How does a protein hold a surface where oily and aromatic side chains sit beside acidic loops? It has to bury greasy groups without stranding the charged and polar ones around them. That is the problem posed by this target, a cupin type-2 domain-containing protein from Aurantimonadaceae. The binder is a nanobody. The structures and the effects on binding are all computed estimates, and no experiment has tested them. Residues are numbered sequentially along each chain.

Target sequence: MKATLADLKSRLPLPATAEWPEGRFHVEALAHGTMSLQLFAPRGEDRRAPHSQDVLYIVISGRSGFLHEGERTEAKVGDALFVSAGETHRFEDVSDDFATWVIFWGPEGGEAESPNPSVFAAIDA
Starting nanobody sequence: QVQLVETGGGLVQPGGSLKLSCAASGSTIVFLLMGWYRQAPGKQRELVATMTSGGGIKSEDSVKGRFTISRDNAKNTVYLQMNSLKPEDTAVYYCNAIRDRHFSPGYWGQGTQVTVSS

In the starting model, binder F103 in CDR3 sits among target H26, Q38, F40, R48, V102 and F104. Nearby, binder I98 covers target P50, H51 and S52, while binder R99 and R101 pair with target E19 and E108. L32 and L33 in CDR1 rest on target S52, and framework residues such as Y37 and L47 lie along the target's G86 loop. This is the first working design.

How does the nanobody bind the target, compared with the working design, when L32N and L33Y in CDR1 join H102I and P105Y in CDR3? It is predicted to bind much more weakly, so the working design stays. L32 packs against target S52 and E108, whereas N32 only grazes E108. Y33 and Y105 gain contacts, but I102 loses H102's hydrogen bonds to target S36, Q38 and Q53, and binder R99 loses its salt bridge with target E19. Polar N32 may be a poor stand-in for greasy L32, though the four substitutions cannot be separated.

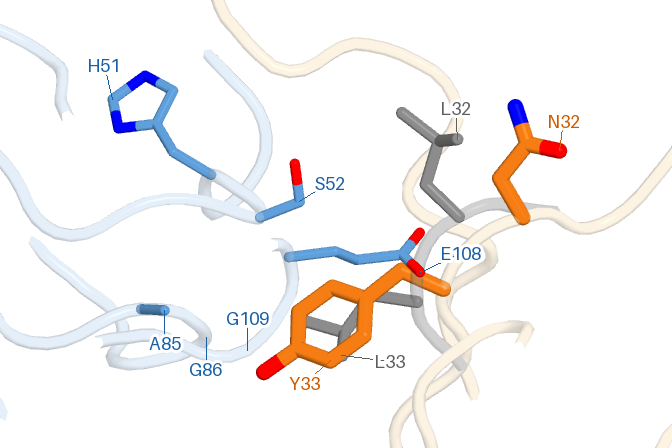
L33Y and L32N near target S52, G86, E108 and G109, with the old side chains in gray, the new ones in orange and the target's residues in blue. Here and below, any dashes link polar atoms that lie close in one sampled model; the discussion ignores those that don't recur across predictions.

Do T28N in CDR1 and I98N with H102R in CDR3 reduce the binder's affinity for the target? Yes, predicted affinity drops sharply, and the working design is kept. I98 covers target P50, H51 and S52, and H102 hydrogen-bonds to target S36, Q38 and Q53; T28 has no steady contact. The model finds no reliable placement for the new side chains, so their contacts cannot be read. One plausible cost is polar N98 replacing a hydrophobic side chain.

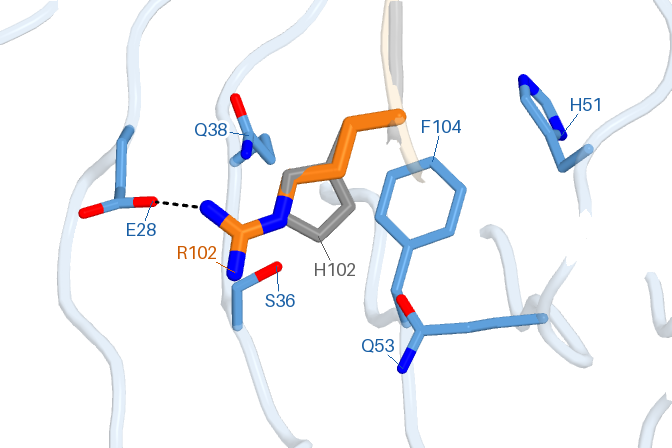
H102R near target S36, Q38, Q53 and F104.

What do I57T in CDR2 and R99K with F103I in CDR3 do to affinity for the target? They raise it, by prediction, and all three carry forward. I103 still packs on target H26, Q38, R48 and F104, but leaves F40 and V102. K99 gives up R99's salt bridge with target E19, while binder D100 no longer sits close to that same acid. Position 57 touches nothing steadily before or after. Easing the repulsion between D100 and E19 may help, but no single substitution can claim the gain.

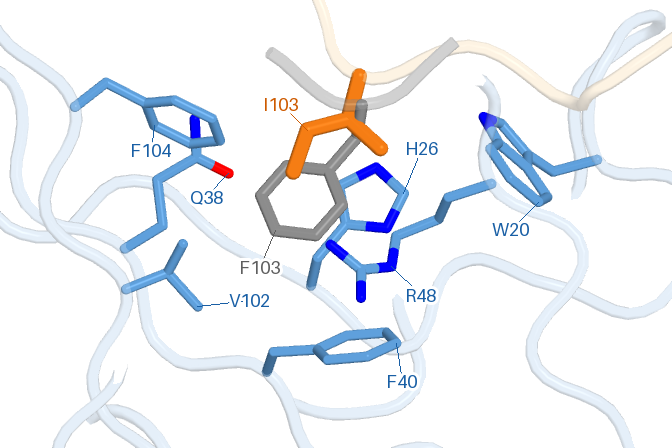
F103I near target H26, Q38, F40, R48, V102 and F104.

How does the design with L33Y in CDR1 and S104K with Y107M in CDR3 bind, compared with the working design? Much more weakly, the model predicts, and none of the three is kept. Y33 adds target E108 and G109 to the S52 contact of L33. K104 gains a salt bridge with target E19 and keeps the backbone bond to A49, while M107 loses a faint touch on E19. Yet neighboring L32 comes off both S52 and E108. The bulkier Y33 may crowd it out.

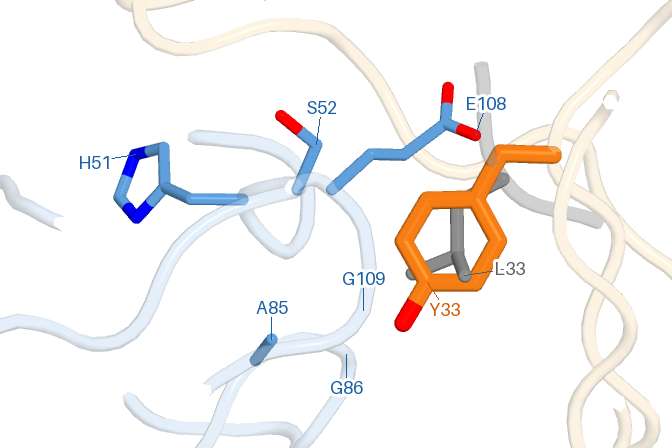
L33Y near target S52, G86, E108 and G109.

Does combining L32V in CDR1, G56R in CDR2, and D100G with H102G in CDR3 reduce affinity? No, affinity is predicted to increase, and all four substitutions join the working design. V32 keeps L32's contact with target E108 but not S52. G56 has no steady contact, whereas the R56 side chain hydrogen-bonds to the backbone of target E108 and G110 and packs on G109. The backbones of G100 and G102 now bond to target S52 and Q53. Binder S53 loses its bonds to E108. The long R56 probably supplies reach that glycine lacks, although its share of the gain is unknown.

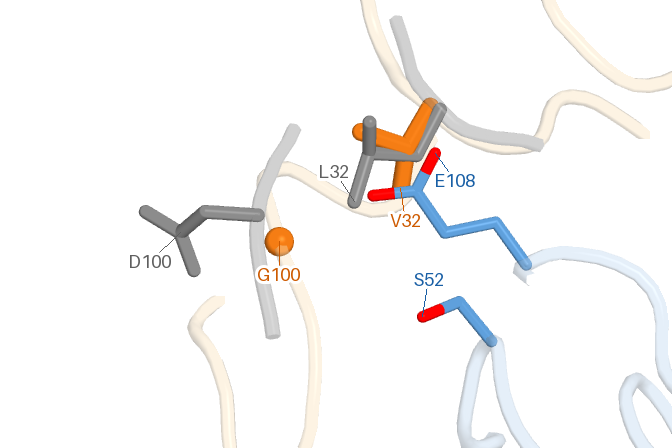
L32V and D100G near target S52 and E108.

What happens to affinity with T28D and I29F in CDR1 and T52S in CDR2? The prediction is that it rises, so these three are carried forward too. S52 packs on target E108, which T52 only brushes. Binder R56 now packs on target P107 as well as G109, but loses its bonds to the backbone of E108 and G110, and K58 loses one to the backbone of G109. Positions 28 and 29 make no steady contact either way. The contacts do not clearly explain the improvement.

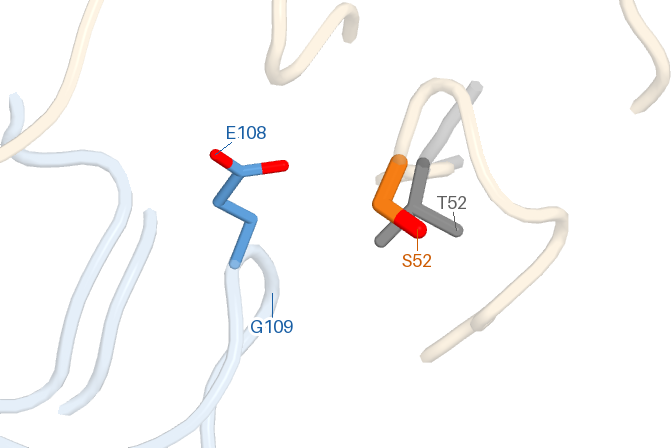
T52S near target E108 and G109.

Put V32H in CDR1 together with I98V, G100L and G102V in CDR3: how does this design bind, next to the working design? It is expected to bind more weakly, and the working design is unchanged. H32 only skims target E108, while V98 keeps I98's contacts with P50, H51 and S52. L100 packs on target Q53 and E108, but the backbone bonds from G100 to S52 and from G102 to Q53 both disappear. Binder R56 also leaves P107 and G109. Side chains larger than glycine may disturb those backbone bonds.

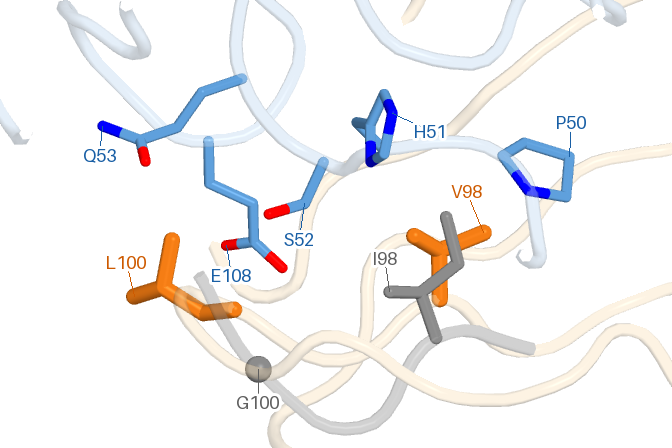
I98V and G100L near target P50, H51, S52, Q53 and E108.

Does affinity suffer from L33T in CDR1 and S53K with R56K in CDR2? Yes, it is predicted to decrease, and the substitutions are dropped. T33 barely meets target S52, where L33 packs. K56 keeps G109 and bonds to the backbone of G110, but loses P107. K53, like S53, only skims E108. Smaller, more polar T33 may give S52 less hydrophobic cover, although three changes arrive together.

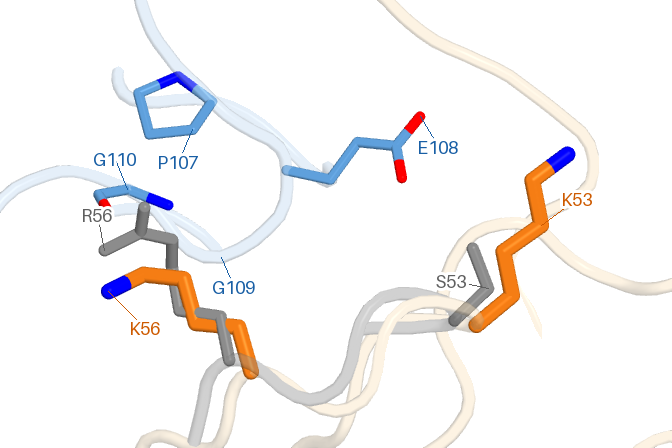
R56K and S53K near target P107, E108, G109 and G110.

And S52T with R56N in CDR2, plus I103L in CDR3: what do they do to affinity? They lower it, according to the model, and the working design stands. T52 only brushes target E108, where S52 packs. N56 has no steady contact, so P107 and G109 lose their partner. L103 stays on H26, Q38 and F104 but leaves W20. N56 is probably too short to do the work of R56, though it may not account for the whole loss.

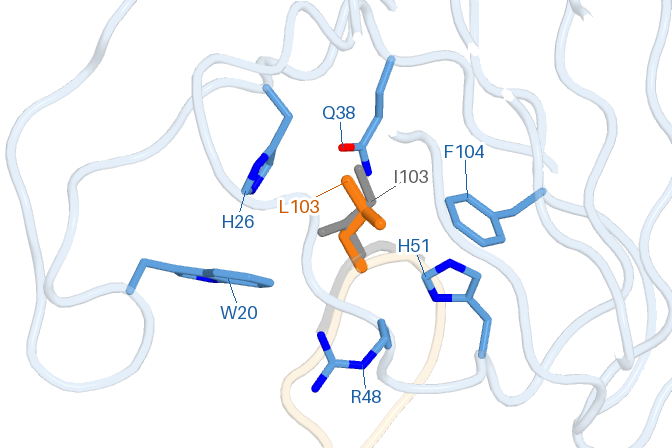
I103L near target W20, H26, Q38 and F104.

Compared with the working design, how does one with G100S, I103V and S104P, all in CDR3, bind the target? Far more weakly, by prediction, so nothing is carried forward. S100 loses G100's backbone bond to target S52. V103 packs only on H51, whereas I103 reaches W20, H26, Q38 and F104. P104 makes only faint touches, much as S104 does, and binder R56 comes away from P107 and G109. Smaller V103 may fill the pocket less well.

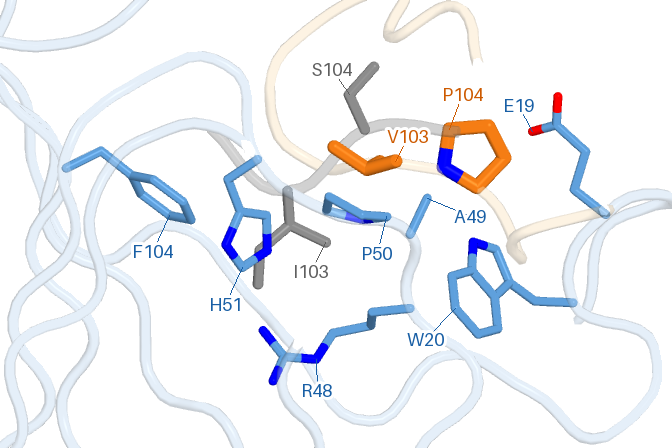
I103V and S104P near target W20, R48, A49, H51 and F104.

Is affinity reduced by S53L in CDR2 and I98V, R101K and I103L in CDR3? It is, the model suggests, and the working design remains. V98 keeps target S52 but leaves P50 and H51, and L103 again leaves W20. K101 still packs on Q53 and E108 but lacks R101's salt bridge with E108. L53 gives up a slight touch on E108. Losing that charge pairing may matter, but the substitutions cannot be ranked.

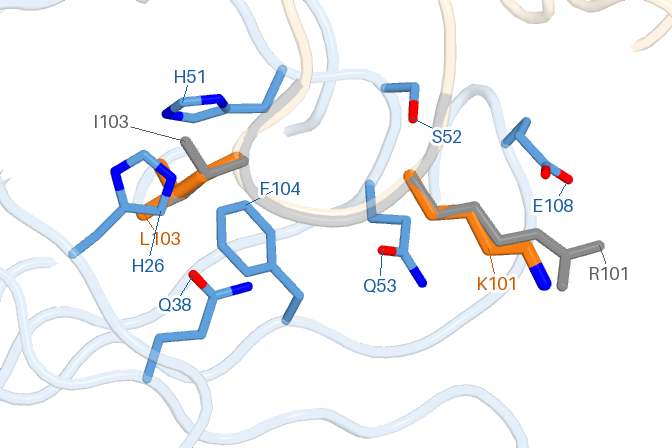
I103L and R101K near target H26, Q38, Q53, F104 and E108.

What do D28T in CDR1 and G100K with I103F in CDR3 do to affinity? They leave it about unchanged, by prediction, and the working design is retained. K100 swaps G100's backbone bond to target S52 for a salt bridge with E19. F103 spreads over H26, Q38, F40, R48, H51, V102 and F104 but gives up W20. Binder K58 loses its bond to the backbone of A85, and position 28 still touches nothing steadily. Gains and losses may roughly cancel.

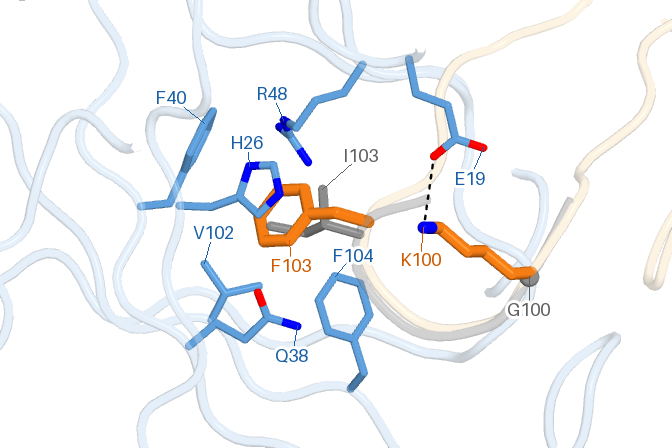
I103F and G100K near target E19, H26, Q38, F40, R48, V102 and F104.

How well does a design with R56G in CDR2 and R101Y with P105L in CDR3 bind, set against the working design? Less tightly, the prediction says, and all three are set aside. G56 abandons target P107 and G109. Y101 packs on Q53 and E108 as R101 does, but has a hydrogen bond to E108 in place of the salt bridge. L105 keeps P105's contacts with E19 and W20. With no side chain, G56 likely cannot cover what R56 covers.

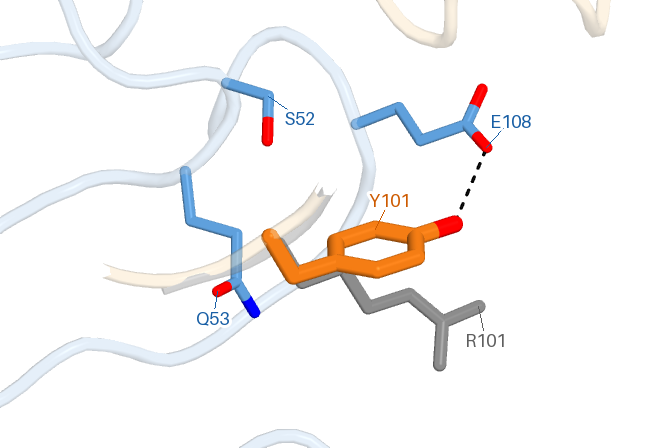
R101Y near target S52, Q53 and E108.

Would V32W in CDR1, R56Y in CDR2 and G102R in CDR3 weaken binding? Yes, and by a wide margin in the model, so the working design continues. W32 only grazes target E108, where V32 packs. Y56 keeps G109 but loses P107. R102 forms a salt bridge with E19 while binder K99 loses its own, and G102's backbone bond to Q53 goes. Binder R101 also stops packing on Q53 and E108. One positive charge may simply be replacing another at E19.

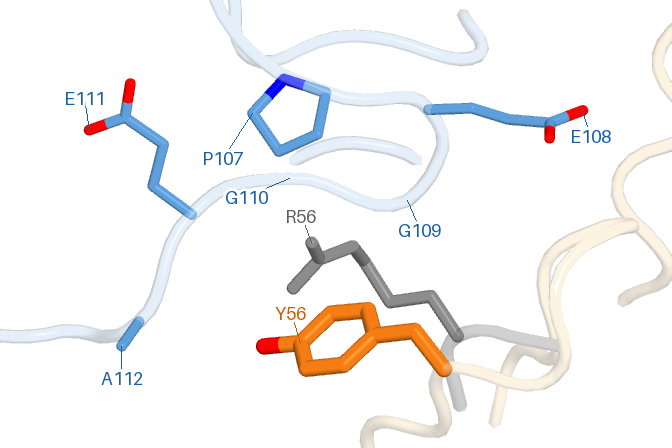
R56Y near target P107, E108, G109 and G110.

Now V32D in CDR1, S52V and S53V in CDR2, and I103F in CDR3: what is their effect on affinity? They lower it greatly, by prediction, and none is kept. D32 still packs on target E108 but brings a like charge beside it. V52 shifts from E108 to G109, V53 loses S53's faint touch on E108, and binder R56 no longer packs on P107 and G109. F103 again makes broad contacts. Repulsion between D32 and E108 is a likely contributor.

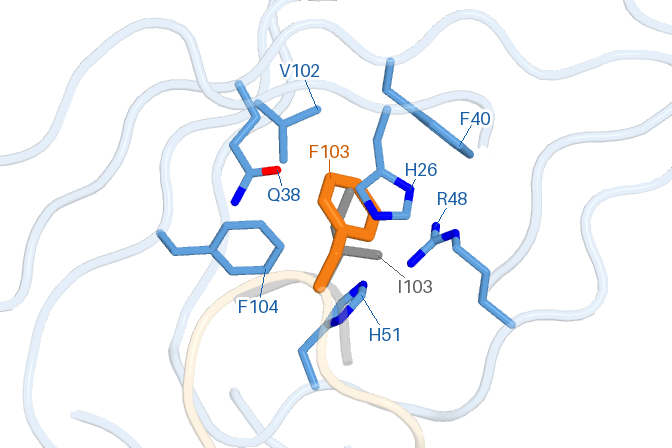
I103F near target H26, Q38, F40, R48, H51, V102 and F104.

How does the nanobody fare against the working design with V32Y in CDR1 and I98H with I103Q in CDR3? It is predicted to bind far more weakly, and the working design holds. V32 packs on target E108, I98 on P50, H51 and S52, and I103 on W20, H26, Q38 and F104. The new side chains have no dependable modeled position, so there are no new contacts to compare. Polar H98 and Q103 may suit these hydrophobic positions poorly.

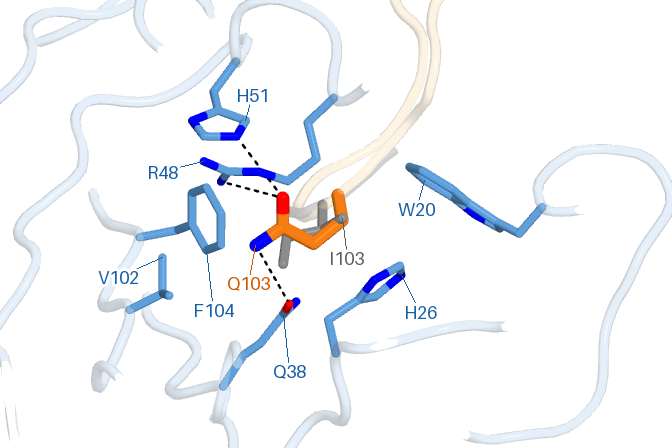
I103Q near target W20, H26, Q38 and F104.

Do V32P in CDR1 and G100E with G102H in CDR3 cost the binder affinity? They do, and heavily, in the model; the working design stays. P32 keeps V32's contact with target E108. E100 loses the backbone bond to S52 and sits close to E19, another acid. H102 loses the backbone bond to Q53 and only brushes Q38, H51 and F104. Binder L33, S53 and K58 gain contacts, but R101 stops packing on E108. Repulsion between E100 and E19 may be part of the cost.

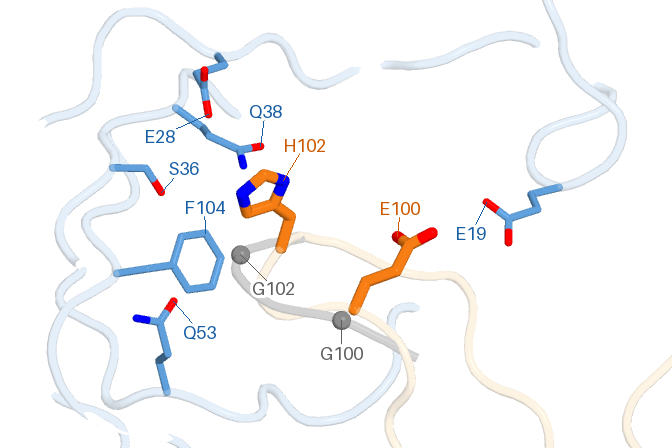
G102H and G100E near target E19, Q38, Q53 and F104.

Finally, what do R56P in CDR2 and N96D with Y107F in CDR3 do to affinity? They lower it, by prediction, so the working design is again unchanged. P56 loses target P107 and G109. D96 keeps N96's faint touches on A49 and P50, while F107 drops a slight one on E19. Elsewhere, binder K99 loses its salt bridge with E19, and G102 its backbone bond to Q53. Compact P56 probably cannot reach as R56 does.

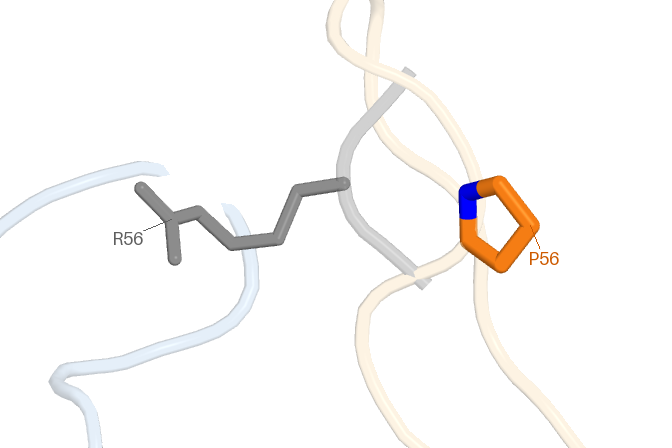
R56P, with the old binder laid onto the new pose and no target residue close enough to be drawn.

The best design overall is therefore the one completed by T28D, I29F and T52S, and it is predicted to bind far better than the starting nanobody.

Final nanobody sequence: QVQLVETGGGLVQPGGSLKLSCAASGSDFVFVLMGWYRQAPGKQRELVATMSSGGRTKSEDSVKGRFTISRDNAKNTVYLQMNSLKPEDTAVYYCNAIKGRGISPGYWGQGTQVTVSS

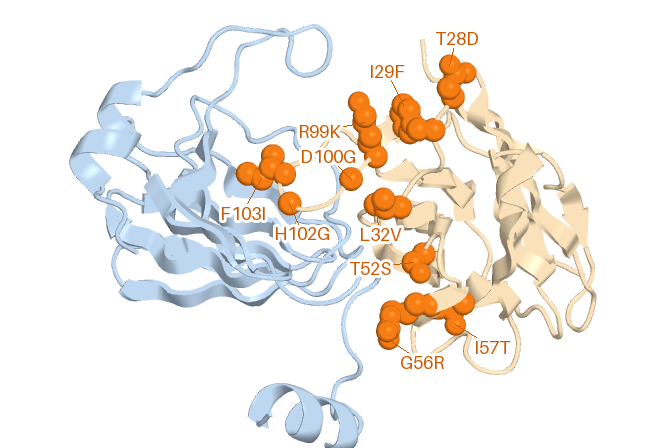
The whole final complex, with the target in pale blue, the binder in pale orange and the side chains that differ from the start as orange spheres.

What does this target want from a binder? The predictions favor a hydrophobic core in CDR3: I98 over target P50, H51 and S52, and I103 among W20, H26, Q38 and F104. Valine at 98, and leucine or valine at 103, appear only in weaker designs, while F103 gives mixed results. In CDR1, V32 and L33 suit the area around S52 and E108; polar, acidic or bulky replacements there all come in weaker combinations.

Around the core, the predictions favor long, positively charged side chains: R56 along P107 and G109, R101 against E108 and K99 near E19. Every replacement of R56 sits in a weaker design. Glycine suits positions 100 and 102, where the backbone bonds to S52 and Q53, although K100 appears in a design that holds its own. Small S52 is also favored. Avoid acidic side chains facing E19 or E108. Because substitutions were always tested in groups, these are preferences, not proven effects of single residues.